The starting design is an antibody Fv that sits against a largely helical face of its target, a core-binding (CB) domain-containing protein.

Target: METKKEKMSWQELLIVYLEFKQLRKQTIYNYQRYIEAFTRFFNRDFTDINSINHKTVSNFRGHILEVRQCKNVTWNSYCRHFKALMGFGIEHGLVIQKKIHLIRC

Starting Fv: VH: EVQLVESGGGLVQPGRSLRLSCTASGFTLDNKWMSWVRQAPGKGLEWVAEILKLGTFTHTEYAESVKGRFTISRDDSKSIVYLQMNSLRTEDTALYYCTRNHWFPPPGSDIYYFGMDVWGKGTTVTVSS VL: DIQMTQSPSSVSASVGDRVTITCRASQSIDDRLNWYQQKPGKAPKLLIYAADTLQSGVPSRFSGSGSGTDFTLTISSLQPEDFASYFCQQSDDDRPTFGGGTKVEME

This is the structural model for those sequences.
């Protein structure tokens, strides 16, 4: 019988991360808008970081670059922010599955 | 309808304290950057303080002129933003506005911009001997 | 803090006139500049953000331009409801700052 693991949303992880780090206003704002864009793209309550997979990452990258026609530097910024959150969550035992490799810059 | 309504202004002597309240309706305060901006009689606009609250996380910024004397806070369950003003000075005399500092996604861009898109009518603070 | 220098401090104009207001930042703020309108006895109202983007519901006679340190608000044909004070505001820094304002009044 698998032990049921507590779900962690991107928003919940951000709150913990912000409590731990002392970030400037602009950096806090960047995290807010990137998480909101990700959540809106899937048009659902995205409550579990561990549900990320190659398809979700690839679809979101395509949305940013092809549908919204953003530059590669913009995707790289998204990528860095999500990798920072995921890395923090793994390091502090908040994210059990190590899926950071799915977030490609 | 989105509204901000300020209250708590009045006439006080220098060195005294006053607490302003800003009641928000038509939206929830969670994840919103809320600010106080003041306007001295016949003068321009001066940003005073700003607060973001995300669950248990709170971030505040203050103008140098009020840092250490003023405290911005909020109670999201009551939809109220507060400005506690201690050690008041005559130069704090102003009409105090509560604002929402909103971020905008311009069409066709992922670059977001801040702008104060909702303002209350203000509450007057007069600091006089 | 970033200082915003606004000019002129006032302008007398008639309905139909073209009005130009300038705003200068003490350092580059890229395009992170807002314009607000404040009518007498009223709260300010956001007109323009990102230097040149009109807020929803703002008439097309208003336009903004500039980047870096020098910015301009233009009213192409002044209307009676446009007599007001106008303020620029930088949103690039953690501590936003406003220009001193420009009062547009009837000649």

All structures and outcomes here are computed predictions, untested by experiment. H: and L: mark the binder's heavy and light chains, target residues have no prefix, and numbering is sequential along each chain.

The heavy chain does most of the work. H:W33, H:F57 and the CDR-H3 aromatics cover a patch around K25, I28 and Y29, while H:E50 and L:D94 form salt bridges with K25 and R24, respectively.

Round 1 combines H:N31D, H:W33Y, H:F57L and H:Y112F. Beforehand, H:N31 grazes Q11 and Q32, H:W33 contacts K25, I28 and Q32, H:F57 covers L18, E19 and I28, and H:Y112 lies against Y29 and R33. On a quick pass, the set seems to hurt predicted binding. The variant cannot be placed reliably, so no contact explains the loss.

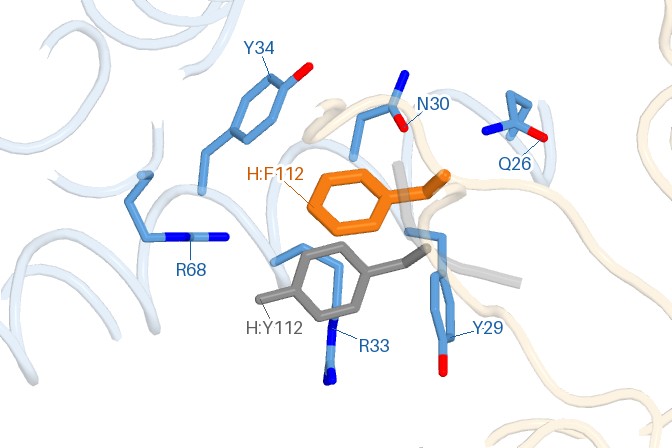
H:Y112F near Y29 and R33, with the old side chain gray, the new one orange and target residues blue. Dashes in these pictures mark polar contacts in a single prediction; the text counts only contacts that most of the models share.

Round 2 tries H:T56R, H:H59M, L:D94W and L:P96Q. The original residues respectively hydrogen-bond to E19, rest on I28, pair with R24 and brush K25. With these changes, predicted binding weakens. Again no dependable pose emerges, though giving up two polar partners is a plausible cost.

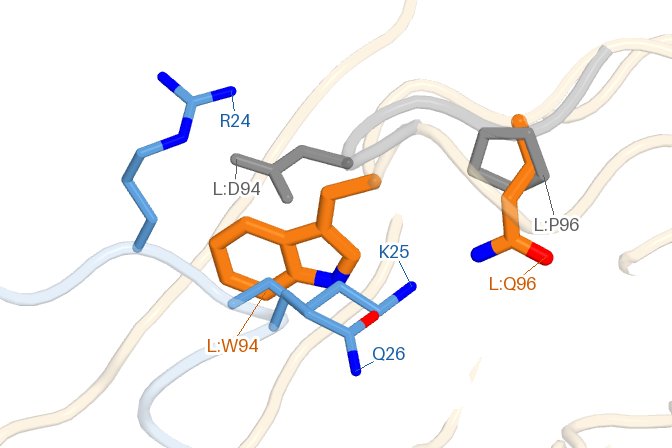
L:D94W and L:P96Q laid onto the parent's pose, beside R24, K25 and Q26.

Round 3 takes H:W33Y alone, replacing an indole that leans on K25 and I28 and hydrogen-bonds to Q32. The modelled outcome for target engagement is essentially no change, and the parent sequence stays. Tyrosine touches K25 and Y29. The bond from H:T56 to E19 goes, but new backbone hydrogen bonds (H:N31 with Y29, L:D92 with R24) may compensate.

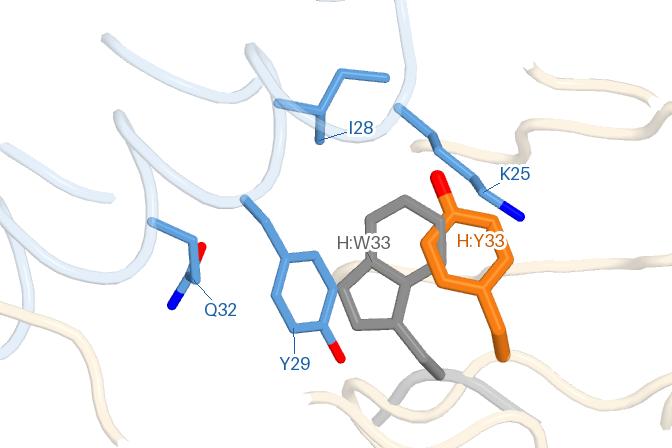
H:W33Y among K25, I28, Y29 and Q32.

Round 4 is H:F114A, which removes a CDR-H3 ring lying against K25 and Y29. This seems to help predicted binding a great deal, and the variant becomes the parent sequence. Alanine makes no lasting target contact, but H:W33 now reaches Y29, and H:W103 reaches K25 and Q26. The phenylalanine was probably keeping the two larger rings from settling in.

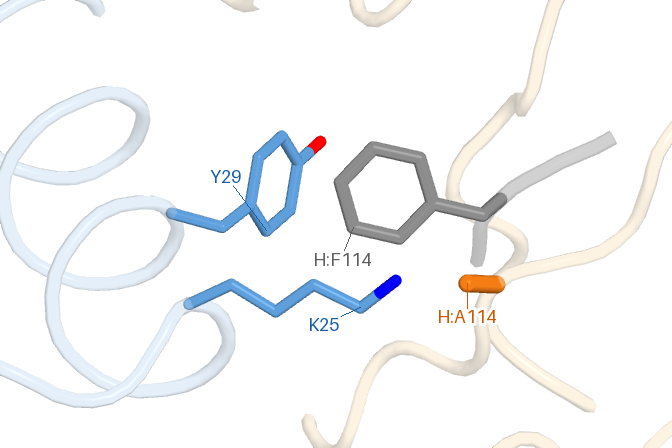
H:F114A next to K25 and Y29.

Round 5 pairs H:G55L in CDR-H2, where glycine skims I15, with L:D30S in CDR-L1, where aspartate has no stable target contact. With both, computed binding improves, and they carry forward. The new residues touch no more than the old, although H:F57 gains I15 and H:D110 picks up C70. The effect looks indirect, and neither change can be credited alone.

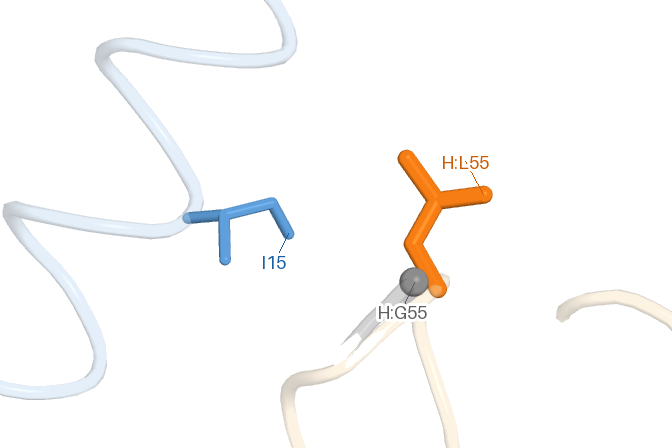
H:G55L beside I15.

Round 6 makes H:F57D, at the CDR-H2 ring now covering I15, L18, E19 and I28. The predicted outcome is a large loss, so the change is dropped. Aspartate holds no contact, the pose shifts, and H:W33 loses I28 and Y29 while H:L52 and H:L54 move onto K25. A short carboxylate presumably cannot cover this hydrophobic patch and may be repelled by E19.

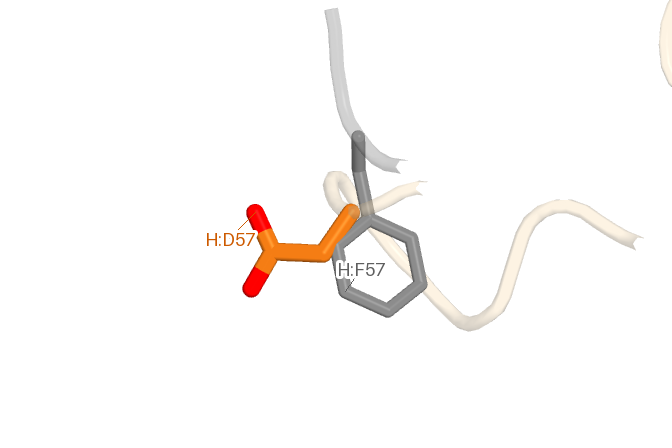
H:F57D with the old binder laid onto the new pose, and no target residue near enough to draw.

Round 7 brings H:N31R, H:L55G, H:N101V and H:H102E. In the parent sequence, H:N31 has a backbone hydrogen bond with Q32, H:L55 grazes I15, H:N101 grazes K25, and H:H102 has no regular partner. The group seems to help modelled binding and is kept. H:R31 retains the Q32 bond and adds a salt bridge to E36, while H:G55 still skims I15, and H:V101 and H:E102 make no persistent contact. H:E50 settles against K25, and H:F57 trades I15 for a backbone bond with E19. The new charge pair is a tempting explanation, but it is not isolated.

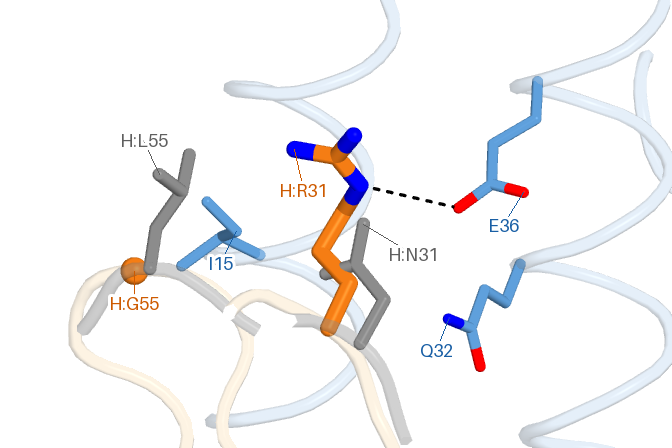
H:N31R and H:L55G with I15, Q32 and E36.

Round 8 tests H:R31Y, H:D110L, H:Y112R and L:R32H. Going in, H:R31 pairs with E36, H:D110 sits against C70 and hydrogen-bonds to T74 and the K71 backbone, H:Y112 covers Y29 and R33, and L:R32 bonds to Q26. With these four, expected binding weakens, and the parent sequence stands. The salt bridge and those hydrogen bonds disappear. H:L110 touches T74 and S77, and backbone bonds form with R33 and Q26, but H:R112 puts positive charge beside R33, which likely adds to the cost.

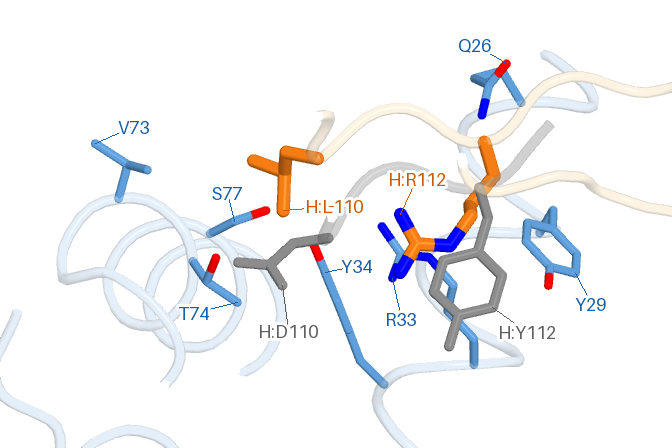
H:D110L and H:Y112R near Q26, Y29, R33, T74 and S77.

Round 9 combines H:L54W, where leucine rests on Q32, with L:D93Y, where aspartate only brushes R24 and K25. The computed outcome for engagement is a loss, and neither is kept. Tryptophan spreads across L14, I15, L18 and Q32, while the tyrosine stays peripheral. Among the knock-on shifts, H:F57 gains I15 but loses its E19 backbone bond, and H:W103 loses K25. The extra bulk may be unsettling more useful contacts.

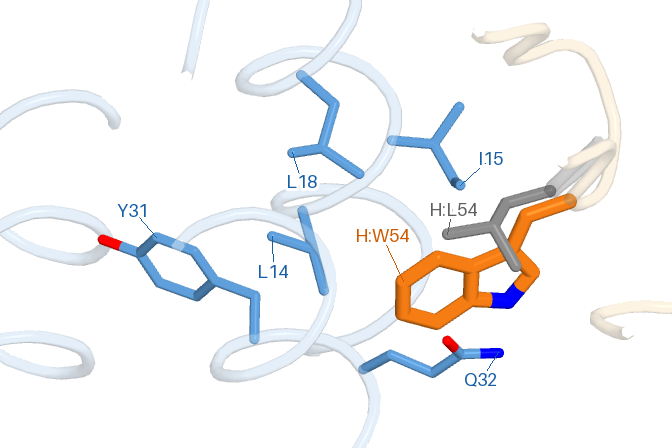
H:L54W with L14, I15, L18 and Q32.

Round 10 replaces two aspartates through H:D110S and L:D94Y. The first engages C70, K71 and T74, and the second lies against R24 and bonds to the K25 backbone. The pair seems to hurt predicted binding badly and is discarded. Serine retains only T74, and tyrosine merely grazes K25. Both aspartates probably serve as polar anchors, though their shares of the loss cannot be separated.

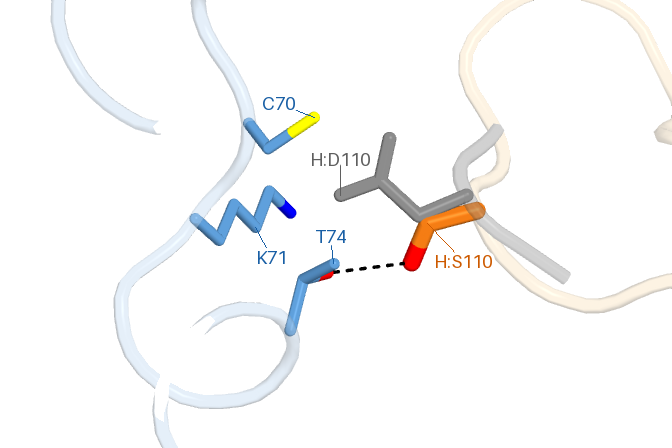
H:D110S beside C70, K71 and T74.

Round 11 tries H:R31N and H:F57Y, altering the partner of E36 and the ring over L18, E19 and I28. With these, modelled binding holds steady, and the parent sequence is retained. Asparagine keeps the Q32 backbone bond without the salt bridge, and tyrosine still covers L18 and E19. Unless the changes offset each other, the bridge is dispensable and either ring will do.

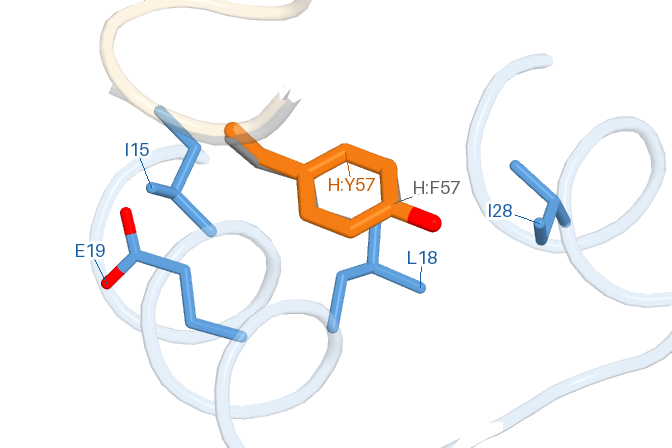
H:F57Y near I15, L18, E19 and I28.

Round 12 joins H:F57Y to H:W103K, H:D110Y and H:Y112I. Besides the ring over L18, this alters the tryptophan on K25, Q26 and Y29, the aspartate at K71 and T74, and the tyrosine on Y29 and R33. The predicted outcome is a severe loss, and nothing carries forward. There is no trustworthy pose to inspect, but removing two aromatics from Y29 along with a polar anchor is a likely cause.

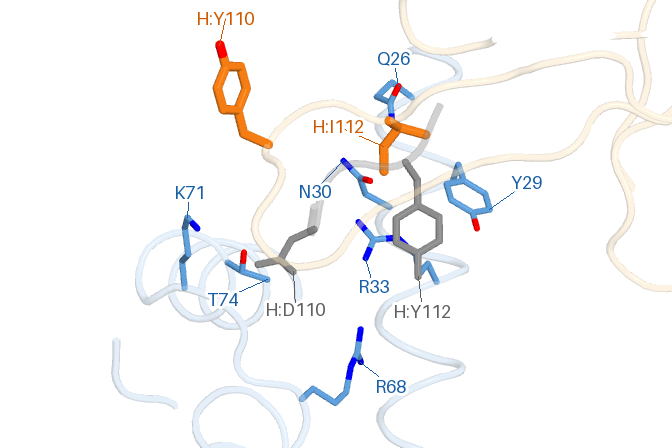
H:D110Y and H:Y112I laid onto the parent's pose, near Y29, R33, K71 and T74.

Round 13 is H:D110E, lengthening the acid that contacts C70, K71 and T74. It seems binding-neutral in the prediction, so aspartate stays. Glutamate reproduces the same contacts, and H:R31 also rests against E36. This suggests that the carboxylate matters more than its exact reach.

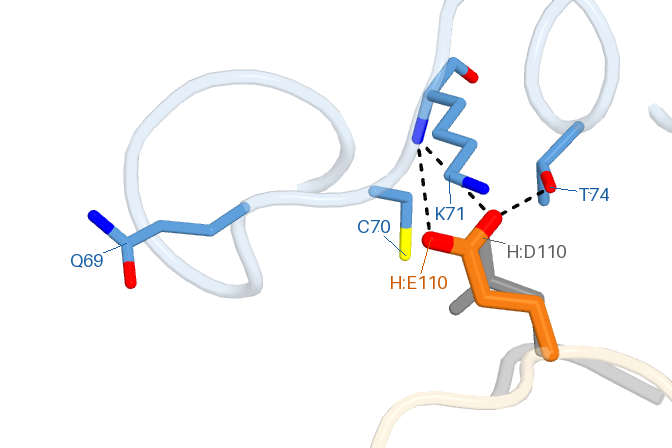
H:D110E with C70, K71 and T74.

Round 14 applies H:L52F, H:F57Y, H:W103F and L:R32Y. Beforehand, H:L52 skims I28 and Q32, H:F57 covers L18, E19 and I28, H:W103 spans K25, Q26 and Y29, and L:R32 bonds to Q26. With this set, predicted binding weakens, and it is not adopted. H:F52 sits more firmly on I28 and Q32, but both Q26 contacts fade, H:R31 and H:W33 lose their Q32 bonds, and H:W33 leaves Y29. Those losses probably outweigh the added packing.

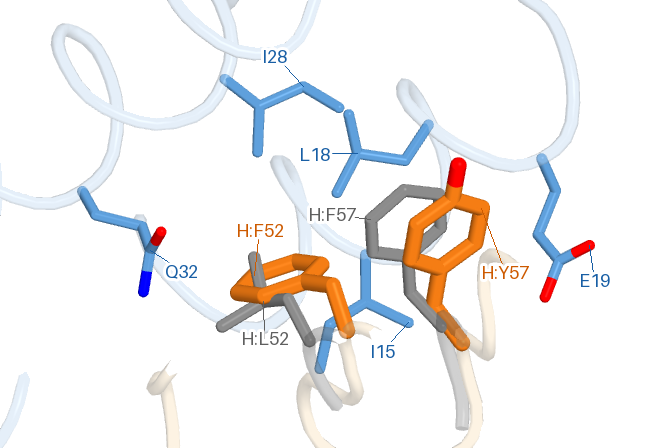
H:F57Y and H:L52F among L18, E19, I28 and Q32.

The best design overall is the round 7 sequence, predicted to bind far better than the start and with a confidently modelled interface. It carries H:N31R, H:N101V, H:H102E, H:F114A and L:D30S.

Its sequence: VH: EVQLVESGGGLVQPGRSLRLSCTASGFTLDRKWMSWVRQAPGKGLEWVAEILKLGTFTHTEYAESVKGRFTISRDDSKSIVYLQMNSLRTEDTALYYCTRVEWFPPPGSDIYYAGMDVWGKGTTVTVSS VL: DIQMTQSPSSVSASVGDRVTITCRASQSISDRLNWYQQKPGKAPKLLIYAADTLQSGVPSRFSGSGSGTDFTLTISSLQPEDFASYFCQQSDDDRPTFGGGTKVEME

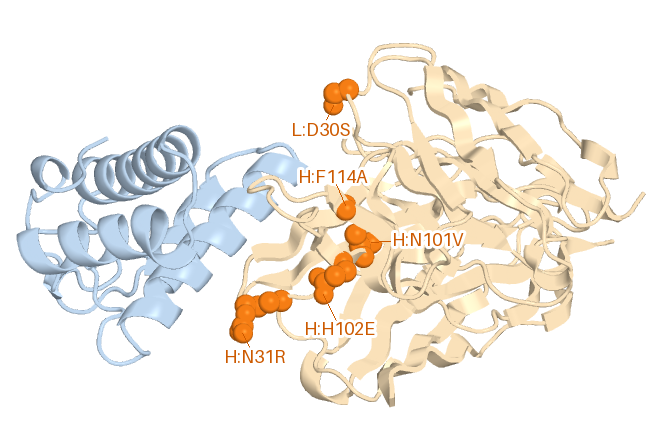
The whole final complex, with the target pale blue, the binder pale orange and side chains that differ from the start as orange spheres.

The predictions favor aromatic cover from L18 across I28 and Y29 to R33, supplied by H:W33, H:F57, H:W103 and H:Y112, with a small residue at H:114 that apparently leaves the tryptophans room. Tyrosine looks tolerable at H:33 and H:57. Around that core they favor polar partners: aspartate or glutamate at H:110 for K71 and T74, H:E50 and L:D94 for K25 and R24, and L:R32 for Q26, although the evidence here comes mostly from contacts and grouped changes. The clearest things to avoid are an acid at H:57 and a bulky ring at H:114. More tentatively, avoid positive charge beside R33, extra bulk at H:52 or H:54, and trading the acidic anchors for large hydrophobic side chains.